Residue replacements in a nanobody directed at a glyoxalase-like domain

A tyrosine on a β-strand, offering both an aromatic face and a hydroxyl group, was the most distinctive residue of the site examined here. It belonged to the target, a glyoxalase-like domain-containing protein from the Terrabacteria group, and the binder was a 113-residue nanobody. All structures and binding outcomes came from computational predictions of the complex, and none was measured.

Target sequence: MQIVLDAQDTQRLATFWAAALADRGYRLPTPPDGAPDWPTWLRAQGVPEEQWGAGFALDNDDPAQPRLYLQRVPEGKTTKNRVHLDLLAGGGAGVPLPEQEQRVDAAVERLVAAGAVLVERRTELGVHWAVLLDPEGNEFCA

Starting nanobody: EVQLVESGGGVVQPGGSLRLSCVASRIDVDRSIMAWYRQTPGNQRDWLATIMFRETKLYADSVKGRFTVSRDNAKNTVYLQMNSLRPEDTALYYCRDFDNSYWGQGTLVTVSS

Residues were numbered sequentially along each chain, without an antibody numbering scheme. Each candidate was made from, and compared with, the best design so far, termed the parent sequence.

The first candidate changed Phe53 to Asp and Glu55 to Ala in the nanobody's CDR2. Neither original residue had assignable contacts, because the starting design could not be placed reliably on the target. Predicted affinity increased greatly, and this became the parent sequence. Asp53 formed a salt bridge with target Arg67, hydrogen-bonded to Gln2 and lay against Tyr69, while Ala55 only grazed target Gln71. Either the new charge pair or the removal of the glutamate may have settled the complex.

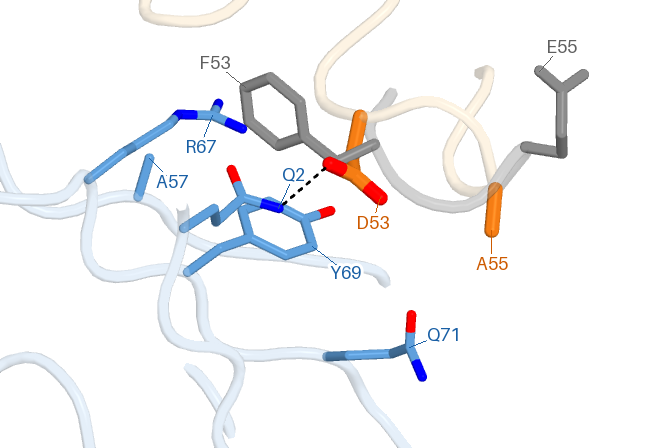
Phe53 to Asp and Glu55 to Ala, with old side chains in gray, new ones in orange, and target Gln2, Arg67, Tyr69 and Gln71 in blue. Here and below, any dashes link polar atoms that lie close in one sampled model; the text follows the consensus of the predictions, so the two can differ.

The next replacements were Arg31 to Val in CDR1 and Arg96 to Lys in CDR3. Arg31 had rested on target Arg67 and hydrogen-bonded to the Gln65 backbone, and Arg96 had formed a salt bridge with target Asp33. By the model, this candidate was far less likely to bind. No dependable complex emerged. Lysine kept the positive charge, so the cause may have been its different geometry or the lost Arg31 contacts.

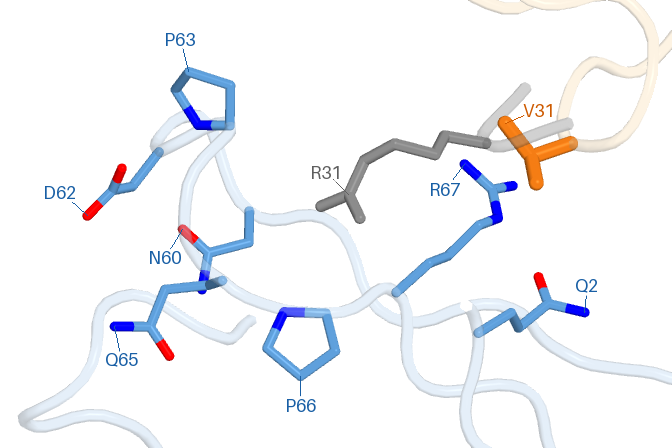
Arg31 to Val, beside target Gln65, Pro66 and Arg67.

Ser32 to Gly in CDR1 was paired with Asp99 to Gly in CDR3. The serine had only brushed target Arg67, and the aspartate had sat near the like charge of target Asp59. The pair was predicted to impair binding severely. The nanobody lost its defined position, which those contacts did not explain; the glycines may have made the loops too flexible.

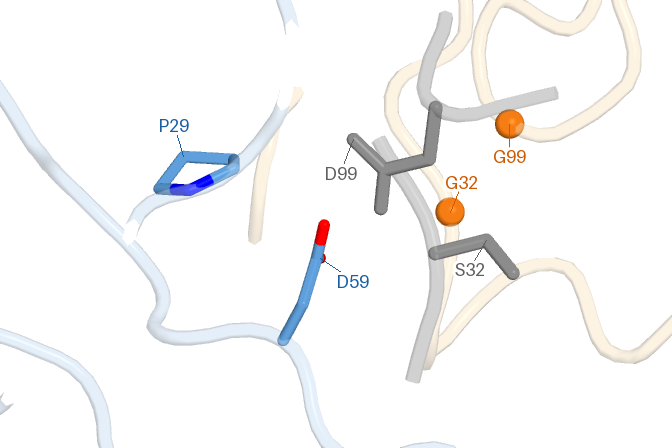
Asp99 to Gly and Ser32 to Gly, with target Pro29 and Asp59.

In CDR2, Leu58 to His and Tyr59 to Lys altered residues that met target Gln51, the leucine by packing and the tyrosine through a backbone hydrogen bond. Predicted affinity fell sharply. The complex could no longer be modelled with confidence, perhaps because this helical part of the target suited a nonpolar neighbour at nanobody position 58.

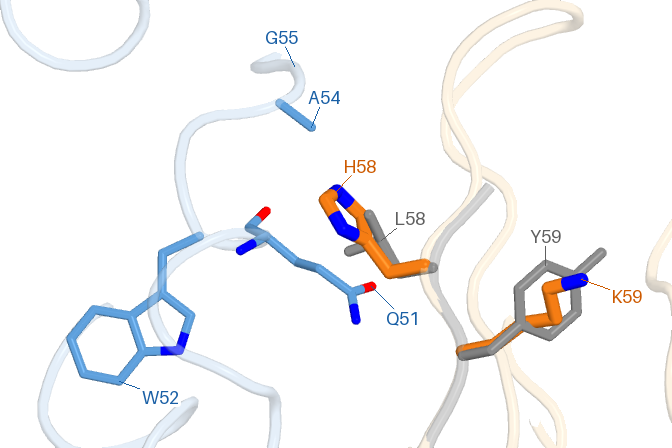
Leu58 to His and Tyr59 to Lys, laid onto the earlier pose near target Gln51, Trp52 and Ala54.

Another candidate combined Asp53 to Trp with Tyr59 to Phe. Asp53 had engaged target Gln2, Arg67 and Tyr69, and Tyr59 had made the backbone bond to target Gln51. These replacements were predicted to improve binding and were carried forward. The nanobody shifted, and Trp53 lay against target Pro29, Trp38, Gly55, Phe56, Ala57 and Tyr69, while Phe59 kept the backbone bond. Nanobody Ile33 gained contact with target Pro32, whereas Arg31 lost its bond to target Gln65 and sat near the like charge of Arg67. Covering a broad, largely nonpolar patch with an indole ring plausibly outweighed the lost salt bridge, although that replacement was not tested alone.

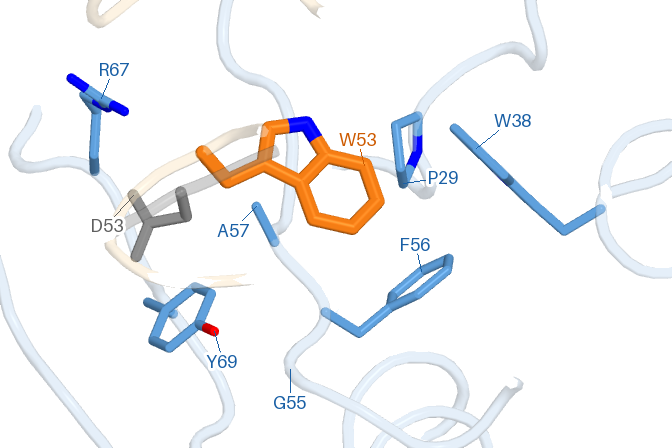
Asp53 to Trp, with the old binder laid onto the new pose, among target Pro29, Trp38, Phe56, Ala57 and Tyr69.

Arg54 to Gly removed a CDR2 side chain that had touched target Gln2, Val4 and Tyr69 and hydrogen-bonded to Gln71. The model rated this candidate much less likely to bind. It gave no reliable placement, suggesting that the arginine's reach across the strands mattered, or that glycine loosened the loop.

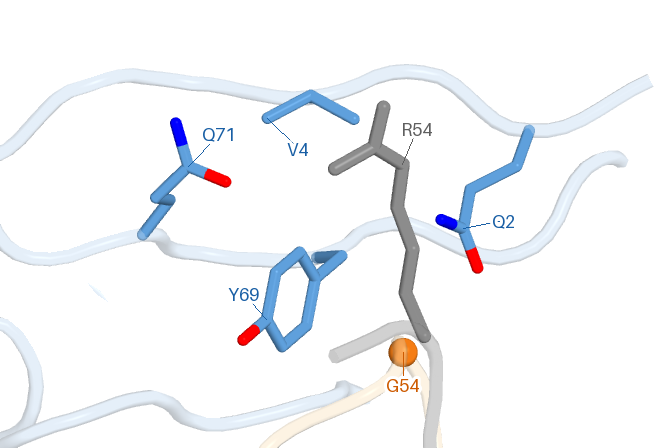
Arg54 to Gly, facing target Gln2, Val4, Tyr69 and Gln71.

Phe59 to Tyr, a reversion, came with Phe98 to Asp in CDR3. Phe59 had held the backbone bond to target Gln51, and Phe98 had contacted target Pro32, Trp41 and Gln45. Predicted affinity increased, and both replacements entered the parent sequence. Tyr59 retained the bond, Asp98 touched only target Pro32, and framework Asp61 now met target Pro48. The contacts did not readily explain the gain, but a ring at position 98 appeared dispensable.

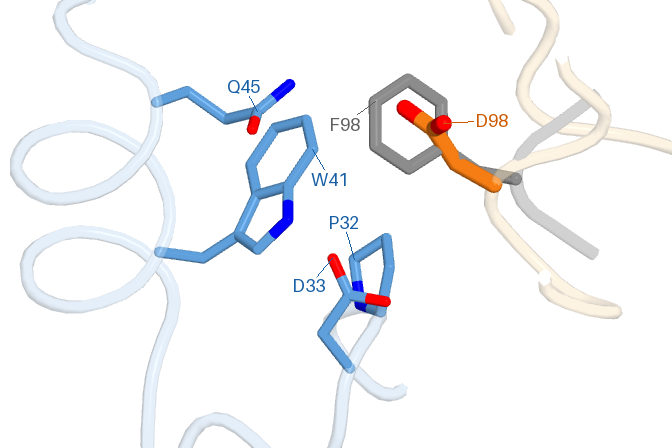
Phe98 to Asp, near target Pro32, Asp33, Trp41 and Gln45.

Thr56 to Ser and Lys57 to Tyr followed in CDR2. Thr56 had packed against target Gly55 and bonded to its backbone, and had hydrogen-bonded to Tyr69 through both backbone and side chain; Lys57 had scarcely reached target Gln51. A large decrease in affinity was predicted. Ser56 kept the bonds to Tyr69 but lost Gly55, Tyr57 remained marginal, and nanobody Asp61 left target Pro48. The threonine methyl group may have helped seat the side chain, though an effect of Tyr57 could not be excluded.

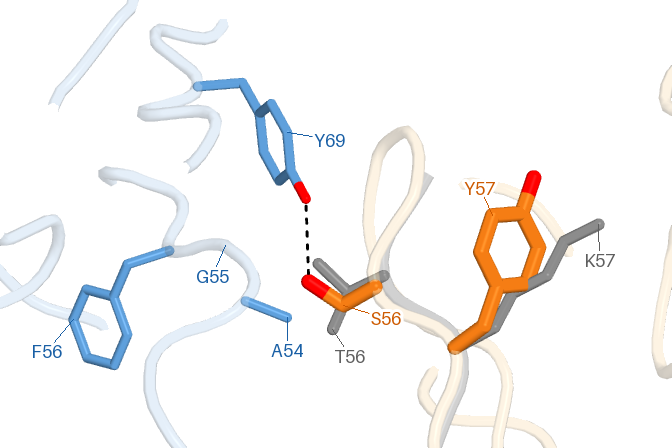
Thr56 to Ser and Lys57 to Tyr, beside target Ala54, Gly55 and Tyr69.

Trp53 to Val and Thr56 to Leu changed the ring spanning target Trp38 and Tyr69 and the hydroxyl-bearing residue beside target Gly55. Together they were predicted to impair binding greatly. No trustworthy arrangement was found. Valine was probably too small for the patch, and leucine could offer no side-chain hydrogen bond.

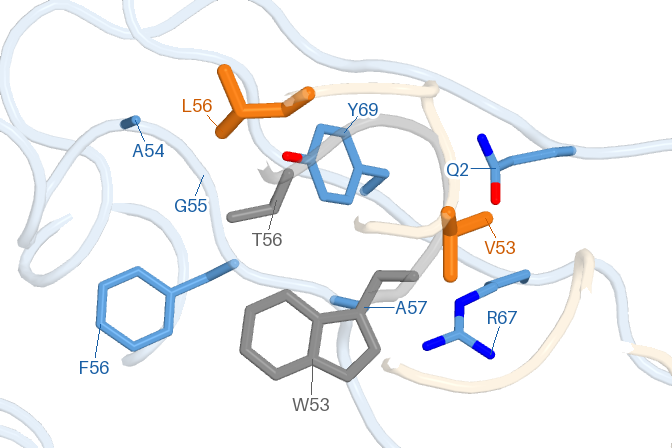
Trp53 to Val and Thr56 to Leu, with target Gly55, Phe56, Ala57 and Tyr69.

A further candidate carried Arg54 to Met and Arg96 to Asn. Arg54 had lain along target Gln2, Val4 and Tyr69 and bonded to Gln71, while Arg96 had paired with target Asp33. Predicted affinity decreased. Met54 preserved the packing without the hydrogen bond, and Asn96 made no stable contact. Nanobody Thr56 and Asp98 also parted from target Gly55 and Pro32, respectively. The polar tip of one or both arginines therefore seemed to contribute.

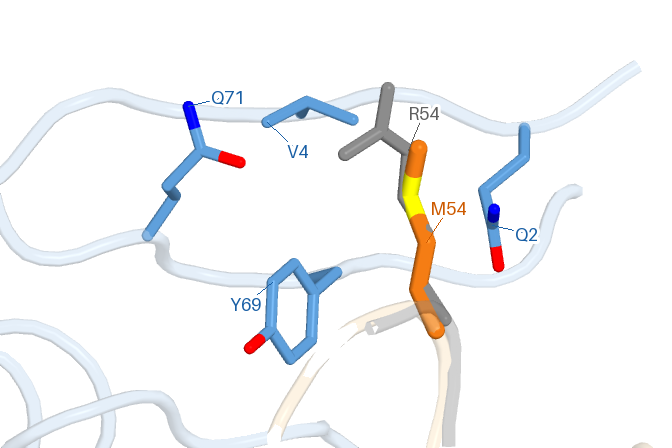
Arg54 to Met, against target Gln2, Val4, Tyr69 and Gln71.

Ser101 to Glu altered a CDR3 residue in glancing contact with target Asp33. Predicted affinity was essentially unchanged, and the parent sequence was retained. Glu101 brought a negative charge near Asp33, presumably tolerated because a side chain at the rim could remain solvated.

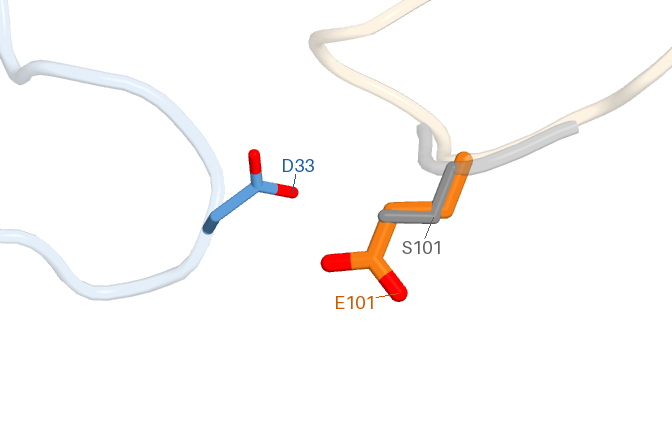
Ser101 to Glu, next to target Asp33.

Asp30 to Trp in CDR1 was combined with Trp53 to Met. Asp30 had made a backbone hydrogen bond to target Arg67, and Trp53 had covered the patch around target Trp38 and Ala57. This candidate was far less likely to bind, according to the model. Its position on the target was unresolved. Flexible methionine may have been a poor substitute for a flat ring, or the bulk at position 30 may have disturbed CDR1.

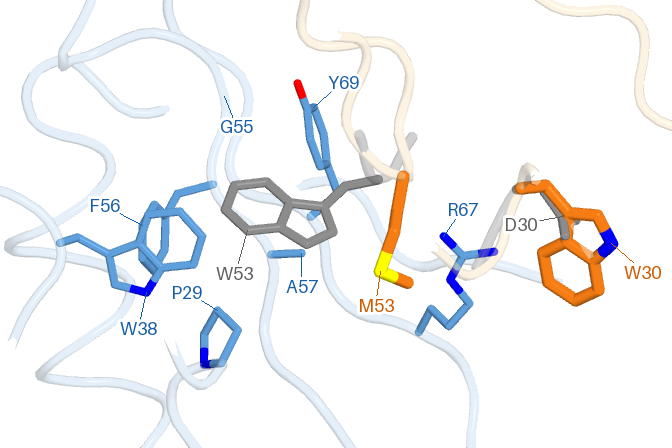
Trp53 to Met and Asp30 to Trp, laid onto the earlier pose with target Trp38, Ala57, Arg67 and Tyr69.

Ile33 to Val in CDR1 and Leu58 to Ala in CDR2 shortened aliphatic side chains. Ile33 had rested on target Pro32 and Trp38, and Leu58 on target Val47 and Gln51. Modelled affinity dropped steeply. No convincing complex remained, consistent with a need for nonpolar bulk at one or both positions.

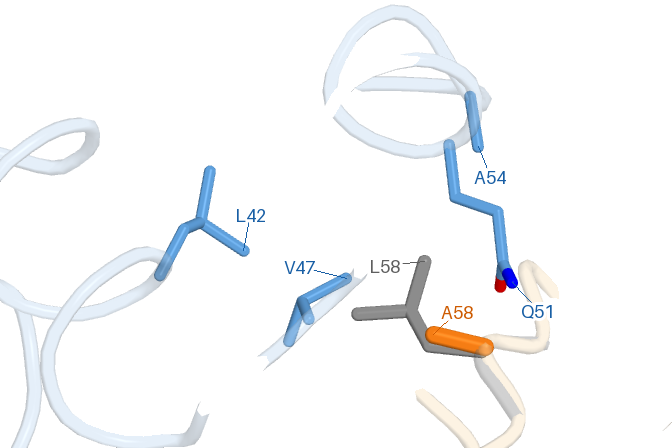
Leu58 to Ala, laid onto the earlier pose beside target Leu42, Val47 and Gln51.

Thr56 to Val exchanged a hydroxyl for a methyl group in the residue that had hydrogen-bonded to target Gly55 and Tyr69. The replacement was predicted to impair binding. Val56 touched both target residues but bonded to neither, and nanobody Asp61 lost target Pro48. Because valine and threonine are nearly the same shape, the result pointed to the hydroxyl.

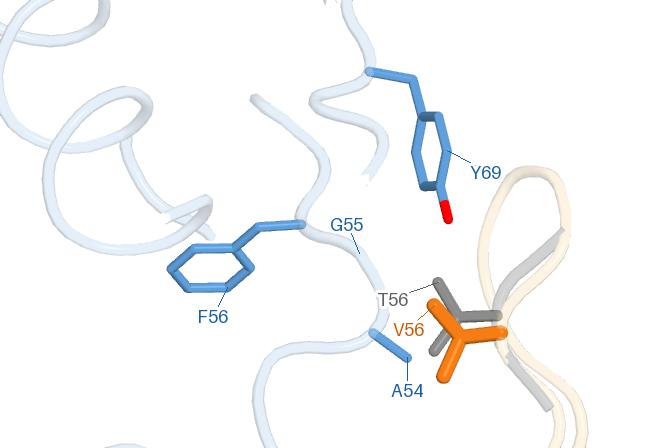
Thr56 to Val, with target Ala54, Gly55, Phe56 and Tyr69.

Arg31 to Trp changed the CDR1 residue whose positive charge had lain near target Arg67. The model found this candidate more likely to bind, and it became the parent sequence. Trp31 packed against target Ala57, Arg67 and Tyr69 and hydrogen-bonded to Asp59. Nanobody Asp30 exchanged its backbone bond to Arg67 for a salt bridge, while Arg54 lost contact with target Gln2. The gain probably came from relieving charge repulsion and adding a ring that could both cover the strands and donate a hydrogen bond.

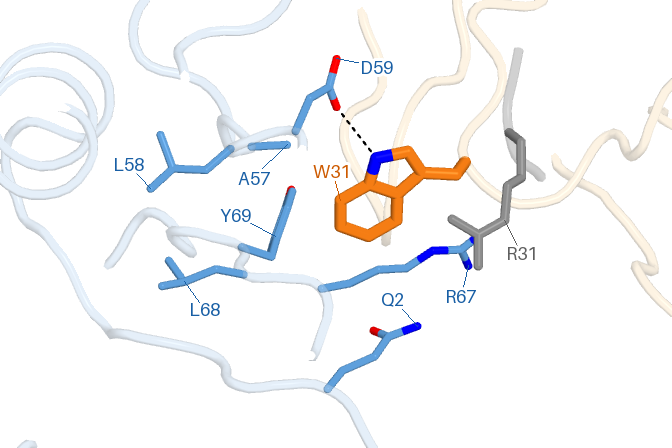
Arg31 to Trp, among target Ala57, Asp59, Arg67 and Tyr69.

Thr56 to Val then recurred, together with Leu58 to Ile. Thr56 had touched target Ala54 and bonded to Gly55 and Tyr69, and Leu58 had met target Val47 and Gln51. Predicted affinity decreased greatly. Val56 again packed without hydrogen bonds, and Ile58 kept the leucine's partners. Nanobody Trp31 and Arg54 gained target Gln2, but Trp53 lost target Gly55 and Asp61 lost target Pro48. The missing hydroxyl likely contributed, perhaps compounded by the different branching of isoleucine.

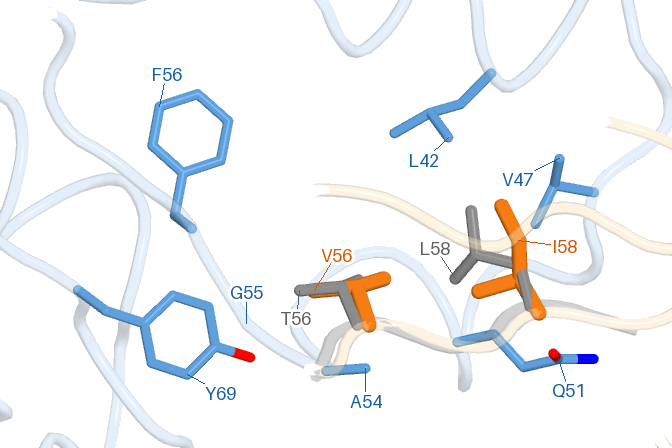
Thr56 to Val and Leu58 to Ile, near target Val47, Gln51, Gly55 and Tyr69.

Met52 to Ser and Leu58 to Asp replaced CDR2 side chains that had lain against the target, the former at Trp38 and the latter at Val47 and Gln51. Binding was predicted to be strongly impaired. The nanobody could not be positioned with any certainty, plausibly because small polar or charged groups matched this largely hydrophobic surface poorly.

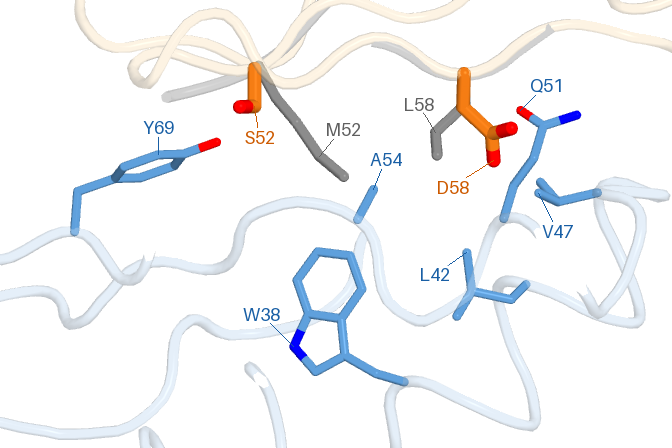
Leu58 to Asp and Met52 to Ser, laid onto the earlier pose with target Trp38, Val47 and Gln51.

The best design overall differed from the start by Arg31 to Trp, Phe53 to Trp, Glu55 to Ala and Phe98 to Asp. It had a confidently modelled interface and was predicted to be far more likely to bind than the starting nanobody.

Final sequence: EVQLVESGGGVVQPGGSLRLSCVASRIDVDWSIMAWYRQTPGNQRDWLATIMWRATKLYADSVKGRFTVSRDNAKNTVYLQMNSLRPEDTALYYCRDDDNSYWGQGTLVTVSS

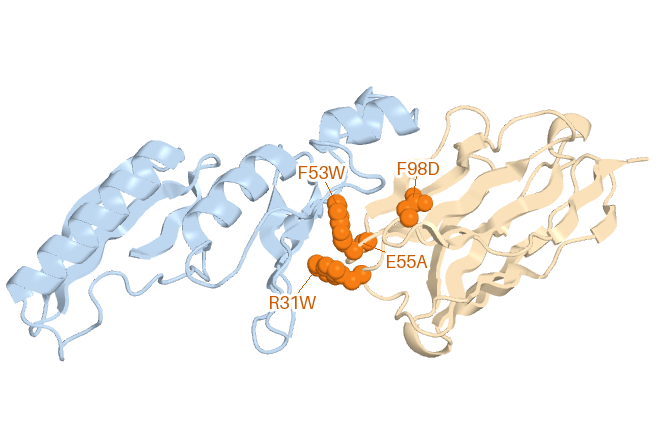
The whole final complex, with the target in pale blue, the binder in pale orange and the side chains that differ from the start as orange spheres.

Taken together, the predictions favored tryptophans at binder positions 31 and 53, covering target Ala57 and Tyr69, with the latter extending to Trp38. They also favored arginine at 54, reaching target Gln71, and threonine at 56, hydrogen-bonded to target Gly55 and Tyr69. Paired replacements gave less direct support for nonpolar Ile33, Met52 and Leu58 against target Pro32, Trp38 and Val47, and for Asp30 and Arg96 opposite target Arg67 and Asp33, respectively. The features to avoid, by the model, were a positive charge at binder position 31, glycine at 54 and loss of the hydroxyl at 56, and probably also smaller or more polar side chains at the hydrophobic contacts.